The target is cytochrome c from Simonsiella muelleri.

Target sequence: MNKITLLILTALLAACSSGAGGEQGGAKGNISDSRTTAFKSFMPTFSDMRKMANGDMAFEPEAFKAKAAQFAKEAREPFEYFQNDPNGNGDALPVIWQKPAEFKAQQDKFFAAVDKLNTVAQTGKLDDIKVAVGDVGANCKACHESFRVAK

Starting minibinder sequence: SSFTIAEVLEMMDDTQEELEMANMDEVGDPNASPATKRKYRRKKRRLRKELKKLKKMLKRLIEEAAAAQ

The two are predicted to dock like this:
């Protein structure tokens, strides 16, 4: 079996776990790859904050503060790579570029939630932090529902 | 018919990303109905099963590669 056949088969089989993910993964240009890499880079940081907020991990106020500051930097990076990619856009839906004002409005809401989380993190008050983490999550969900291939 | 070790590692990475996205969606929906909470649990259970399947596949491929030495 040659490498070309294997790549095609891998893309098709990967779709079983994520729907169209294998095809989108195979049809990504450099812009799309860069935004995927940037999204991957902030997932561990947000995952730690989510676990501290929901009790799956011990809440450590100074550690949380450091994670929130790190996340505020990381969360902006993917959005430097949201130009339409002529070589393929991966999981990003065409509506992003058909209705750019709607995408920007959602992006602005996400950045506002991220910045508020960083501000609230400075207080060390877990109840307020839970709300702020939830608000970031709500913007993640809204973006996934409006601008990402359903999975 | 068979996947390489590198291909399985990529599928595991993709599956883990989907699981984290489901967790992000869930934390963003704290007032979800019981039906919606069950939907989140079902999706995460499916993704965890897939990850277990990929881990078993990876182990088998590593053992096969070692036996071919």
């Amino acid at each position: 079996m040659n490498k070309i056949t294997l790549l095609i088969l891998t893309a098709l089989l990967a779709a079983c776990s994520s729907g169209a993910g294998g095809e989108q993964g195979g049809a990504k240009g450099n812009i799309s790859d860069s935004r995927t890499t940037a999204f991957k880079s902030f997932m561990p940081t947000f995952s730690d904050m989510r676990k501290m907020a929901n009790g799956d991990m011990a809440f450590e106020p100074e550690a949380f503060k450091a994670k929130a500051a790190q996340f505020a930097k990381e969360a902006r990076e993917p959005f430097e790579y949201f130009q339409n990619d002529p070589n393929g856009n991966g999981d990003a839906l065409p509506v992003i570029w058909q209705k750019p004002a709607e995408f920007k409005a959602q992006q602005d809401k996400f950045f506002a939630a991220v910045d508020k989380l960083n501000t609230v993190a400075q207080t060390g008050k877990l109840d307020d932090i839970k709300v702020a983490v939830g608000d970031v999550g709500a913007n993640c969900k809204a973006c996934h529902e409006s601008f990402r291939v359903a999975k | 018919s068979s996947f390489t070790i590198a291909e399985v590692l990529e599928m595991m990475d993709d599956t883990q990303e989907e699981l984290e996205m489901a967790n992000m969606d869930e934390v963003g929906d704290p007032n979800a109905s019981p039906a919606t909470k069950r939907k989140y649990r079902r999706k995460k259970r499916r993704l965890r099963k897939e990850l277990k399947k990929l881990k078993k596949m990876l182990k088998r491929l590593i053992e096969e590669a070692a036996a071919a030495q």

Every structure and binding outcome described here is a computational prediction rather than a measurement.

If the binder is given E17Y, it will likely bind the target better. In the binder's first helix, E17 lies against target K40 and M43. The tyrosine keeps both contacts and also reaches target F39. The gain plausibly comes from an aromatic ring covering this largely nonpolar patch more fully than a glutamate can. This design becomes the reference.

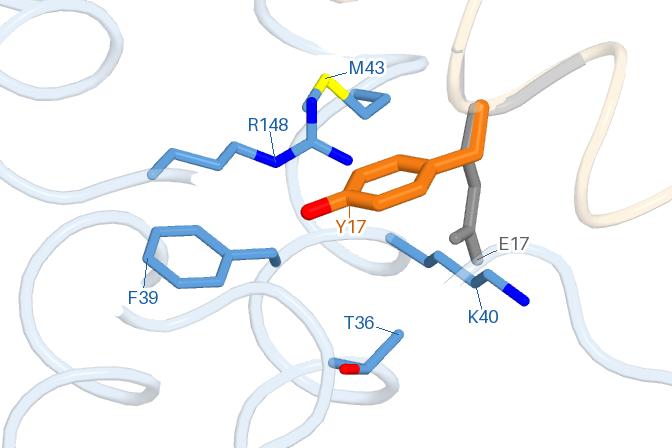
E17Y near target F39, K40 and M43, with the old binder laid onto the new pose; in the close-ups, the old side chain is gray, the new one orange and target residues blue. Throughout, dashed lines are the polar contacts of just the one model drawn; the discussion ignores those that don't recur across predictions.

The predicted binding call for E20K is a loss. Binder E20, also in the first helix, rests against target M43, hydrogen-bonds to S47 and forms a salt bridge with R50. Lysine retains only the M43 contact. It also brings a positive charge toward the target's arginine, which is probably unfavorable. The reference keeps E20.

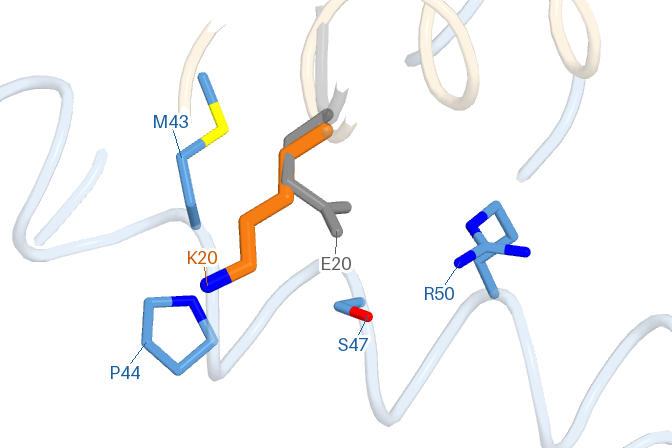
E20K with target M43, S47 and R50.

A6Q on the target: a probable wash. Position 6 lies early in the binder's first helix, and neither alanine nor glutamine makes a lasting contact with the target. Elsewhere, binder D14 comes near the like-charged target E23, with no evident net cost. The substitution is not carried forward.

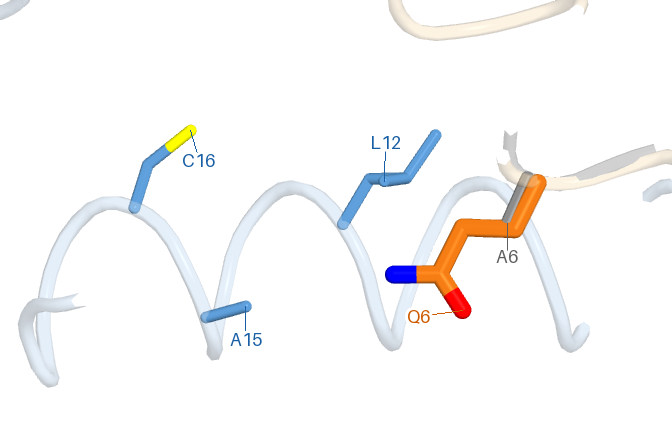
A6Q with target L12, A15 and C16.

Once D14L is introduced, the binder is predicted to become a weaker binder. In the reference, D14 in the first helix forms a salt bridge with target K40, whereas leucine finds no stable partner. Binder M21 picks up a contact with target M43, but the design still falls behind. Either the lost charge pair or the unpartnered hydrophobic side chain could be responsible. D14 is retained.

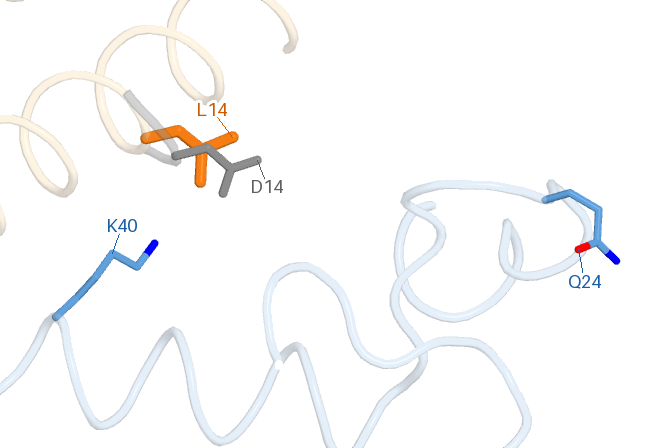
D14L with target Q24 and K40.

If D14G is introduced into the binder, predicted binding stays about the same. Glycine also gives up the salt bridge to target K40, and the binder adopts a different pose. The loss of that bridge alone is therefore unlikely to explain the leucine result, which may reflect a cost of leucine itself, although the changed pose complicates the comparison. The reference is unchanged.

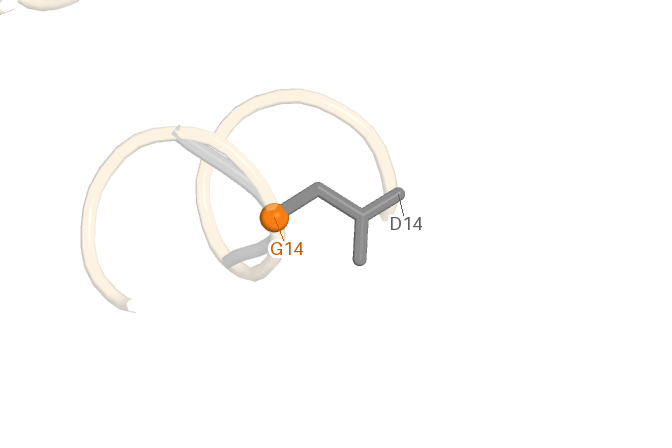
D14G, with the old binder laid onto the new pose and no target residue close enough to draw.

Introducing I62V into the binder keeps its predicted affinity for the target. The substitution removes one methylene group from a residue in the binder's second helix, and neither side chain engages the target consistently. The binder moves somewhat on the target without apparent benefit, and I62 stays.

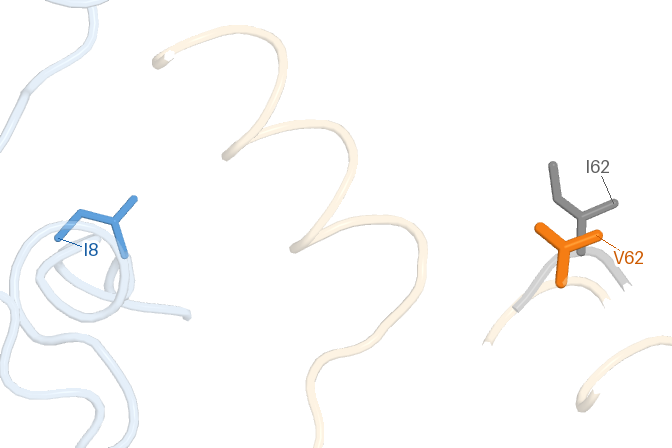
I62V with target I8.

Given E18A, the binder will likely bind the target worse. From the first helix, E18 forms a salt bridge with target R148 while sitting near the like-charged D91, both of them loop residues. Alanine is too short to reach either. The result suggests that the attraction to the arginine is worth more than relief from the nearby aspartate. The reference keeps E18.

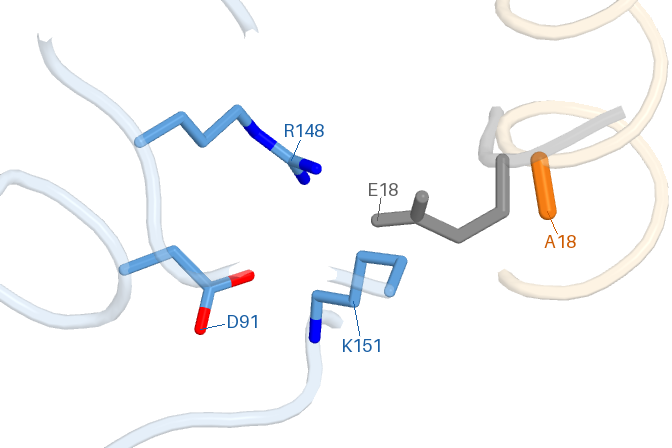
E18A with target D91, R148 and K151.

The computed binding call for G28E is a large loss. Binder G28, at the end of the first helix, grazes G134, G137 and A138 on a target helix. With glutamate, the prediction no longer places the binder reliably, so no new contacts can be described. A likely explanation is that these small residues let the two backbones approach closely, leaving no room for a long, charged side chain. G28 is retained.

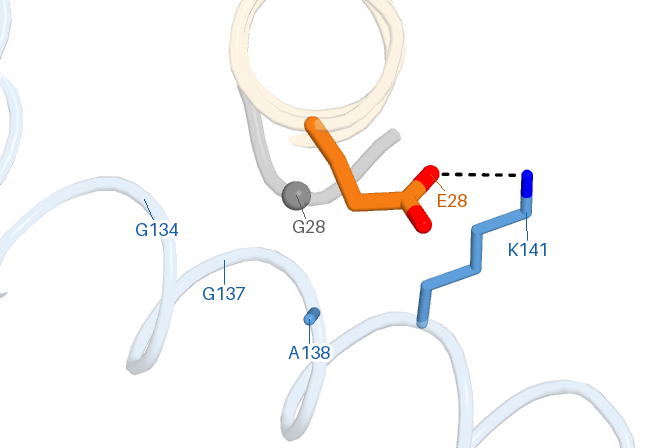
G28E with target G134, G137, A138 and K141.

D29F on the target: a probable impairment. In the loop after the binder's first helix, D29 both lies against target K141 and forms a salt bridge with it. Phenylalanine preserves the contact but cannot pair with the charge, and the binder's position changes somewhat. This lysine appears better served by a carboxylate than by an aromatic ring, and the substitution is dropped.

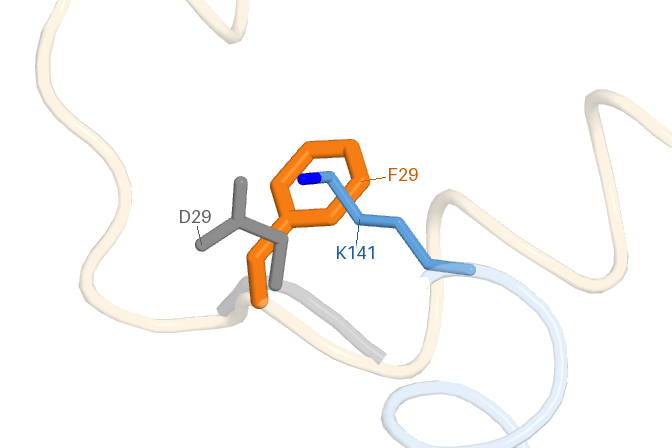
D29F with target K141.

Once E20D is introduced, the modelled binder becomes a tighter one. The shorter side chain still touches target M43 but loses the hydrogen bond to S47 and the salt bridge to R50, and the binder settles into an adjusted position. The contacts do not explain the gain. Because E20K loses the same interactions and fares worse, a negative charge near target R50 may matter more than a direct bridge. The E17Y/E20D design becomes the reference.

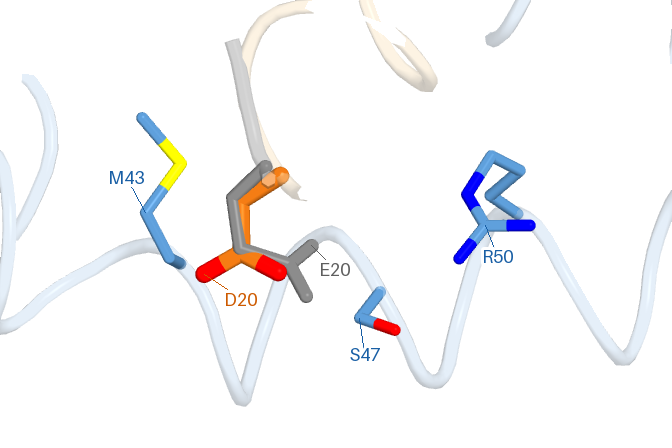
E20D with target M43, S47 and R50.

If A6G is introduced into the binder, binding is expected to stay about the same. Like alanine and glutamine, glycine at this position has no persistent contact with the target. Glycine generally makes a helix less stable, but no penalty is apparent this near the start of the chain. The reference keeps A6.

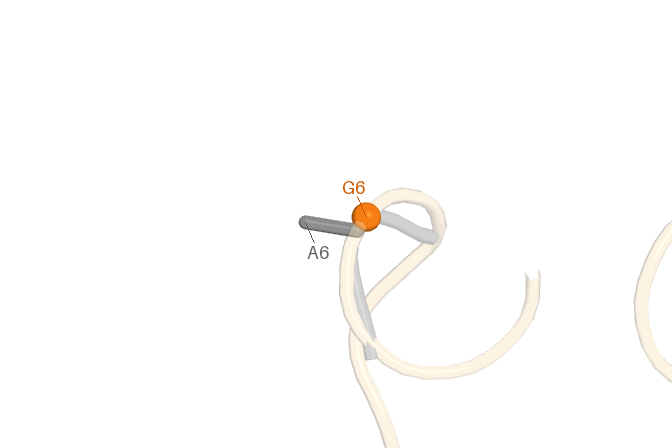
A6G, with the old binder laid onto the new pose and no target residue close enough to draw.

Introducing M21I into the binder raises its predicted affinity for the target. M21, in the first helix, lies against target H144 and R148. Isoleucine makes only light contact with these two and with target M43, so more extensive packing does not account for the improvement. A shorter, branched side chain may fit the space more easily, with less flexibility to lose on binding. M21I joins the reference.

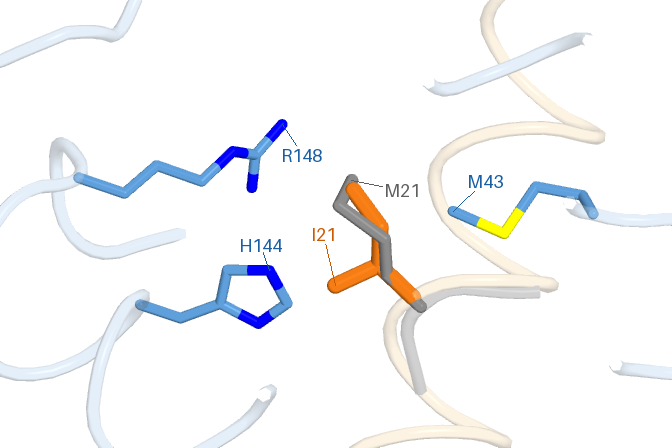
M21I with target M43, H144 and R148.

With D25E, the binder will likely bind the target better. Both aspartate and glutamate at this first-helix position rest against target K141 and hydrogen-bond to H144, so the partners alone do not distinguish them. The extra methylene may allow a more relaxed hydrogen bond, and glutamate generally suits a helix better than aspartate does. The reference now carries E17Y/E20D/M21I/D25E.

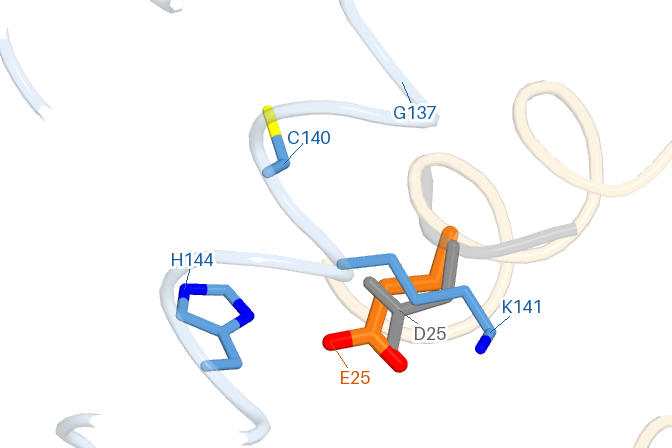
D25E with target G137, C140, K141 and H144.

The predicted binding call for N23I is no change. Asparagine and isoleucine both lie against target R50 from the binder's first helix, which suggests that this contact does not depend on a polar side chain. Nearby, binder V27 loses its contact with target F46, without a clear overall effect. N23 stays in the reference.

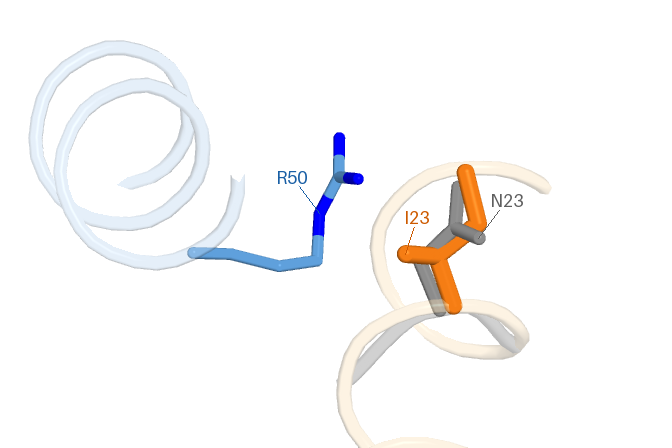
N23I with target R50, the old binder laid onto the new pose.

S2Q on the target: a probable wash. Position 2 lies in the loop at the binder's N-terminus, where neither serine nor the longer glutamine holds a contact with the target. The binder's placement varies somewhat, and the substitution is not adopted.

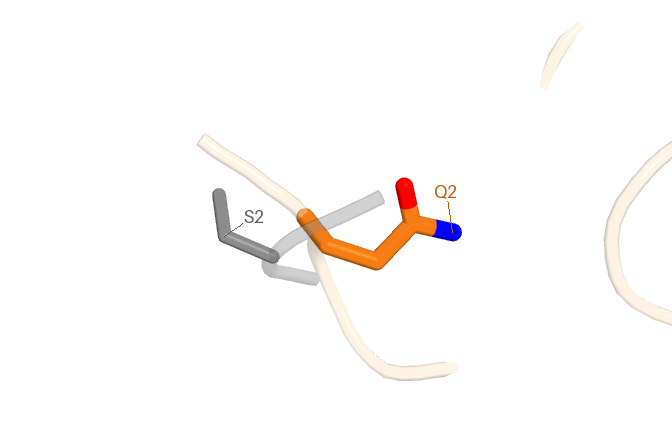
S2Q, with the old binder laid onto the new pose and no target residue close enough to draw.

Once M12V is introduced, the binder is predicted to be neither tighter nor weaker. Although position 12 belongs to the first helix, neither methionine nor valine there has a regular partner on the target, which probably explains the tolerance. The pose is somewhat displaced, and the reference keeps M12.

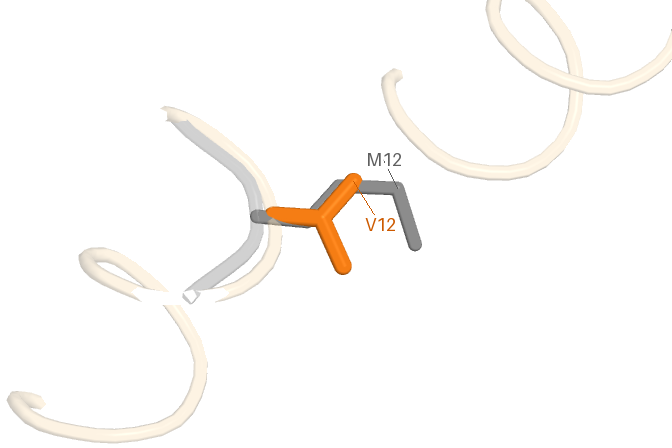
M12V, with the old binder laid onto the new pose and no target residue close enough to draw.

The best design overall is E17Y/E20D/M21I/D25E. It is predicted to bind far better than the starting binder, and its interface is modelled with confidence.

Final sequence: SSFTIAEVLEMMDDTQYELDIANMEEVGDPNASPATKRKYRRKKRRLRKELKKLKKMLKRLIEEAAAAQ

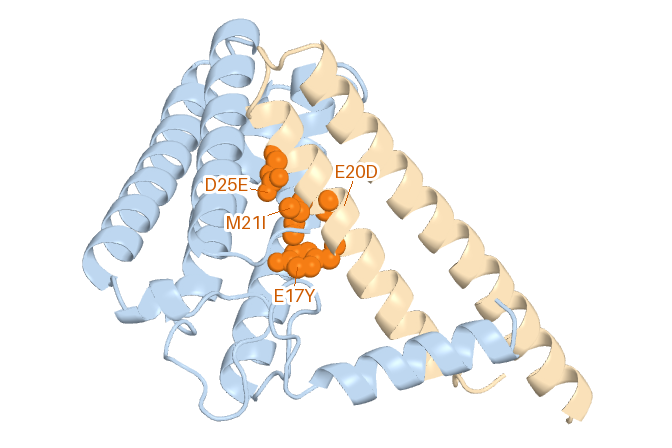
The whole final complex, with the target in pale blue, the binder in pale orange and the side chains that differ from the start as orange spheres.

For this target, the predictions favor a binder helix that lays nonpolar side chains on the surface around target M43 and presents acidic ones to the surrounding basic residues. They favor tyrosine at binder position 17, against target F39, K40 and M43, and a compact isoleucine at 21, against target H144. Binder M24 covers target M43, F46 and C140, and binder V27 meets target F46, R50 and V133, although neither position is tested by substitution.

Among the polar positions, the predictions favor glutamate at binder 18 for target R148, aspartate at 20 beside target M43, glutamate at 25 for target K141 and H144, and aspartate at 29 for target K141. Side-chain length matters as well as charge, with the shorter acid preferred at 20 and the longer at 25. Binder D13 and D14 both pair with target K40, though the bridge from D14 appears dispensable. Binder K43, in the second helix, adds an untested hydrogen bond to the backbone of target K151. Binder positions 2, 6, 12, 23 and 62 tolerate the substitutions tried but gain nothing from them.

The predictions disfavor leucine at binder 14, alanine at 18, lysine at 20 and phenylalanine at 29, each of which replaces an acid. Above all, they favor keeping glycine at 28, where the binder passes close to target G134, G137 and A138 and a bulky, charged side chain appears not to fit.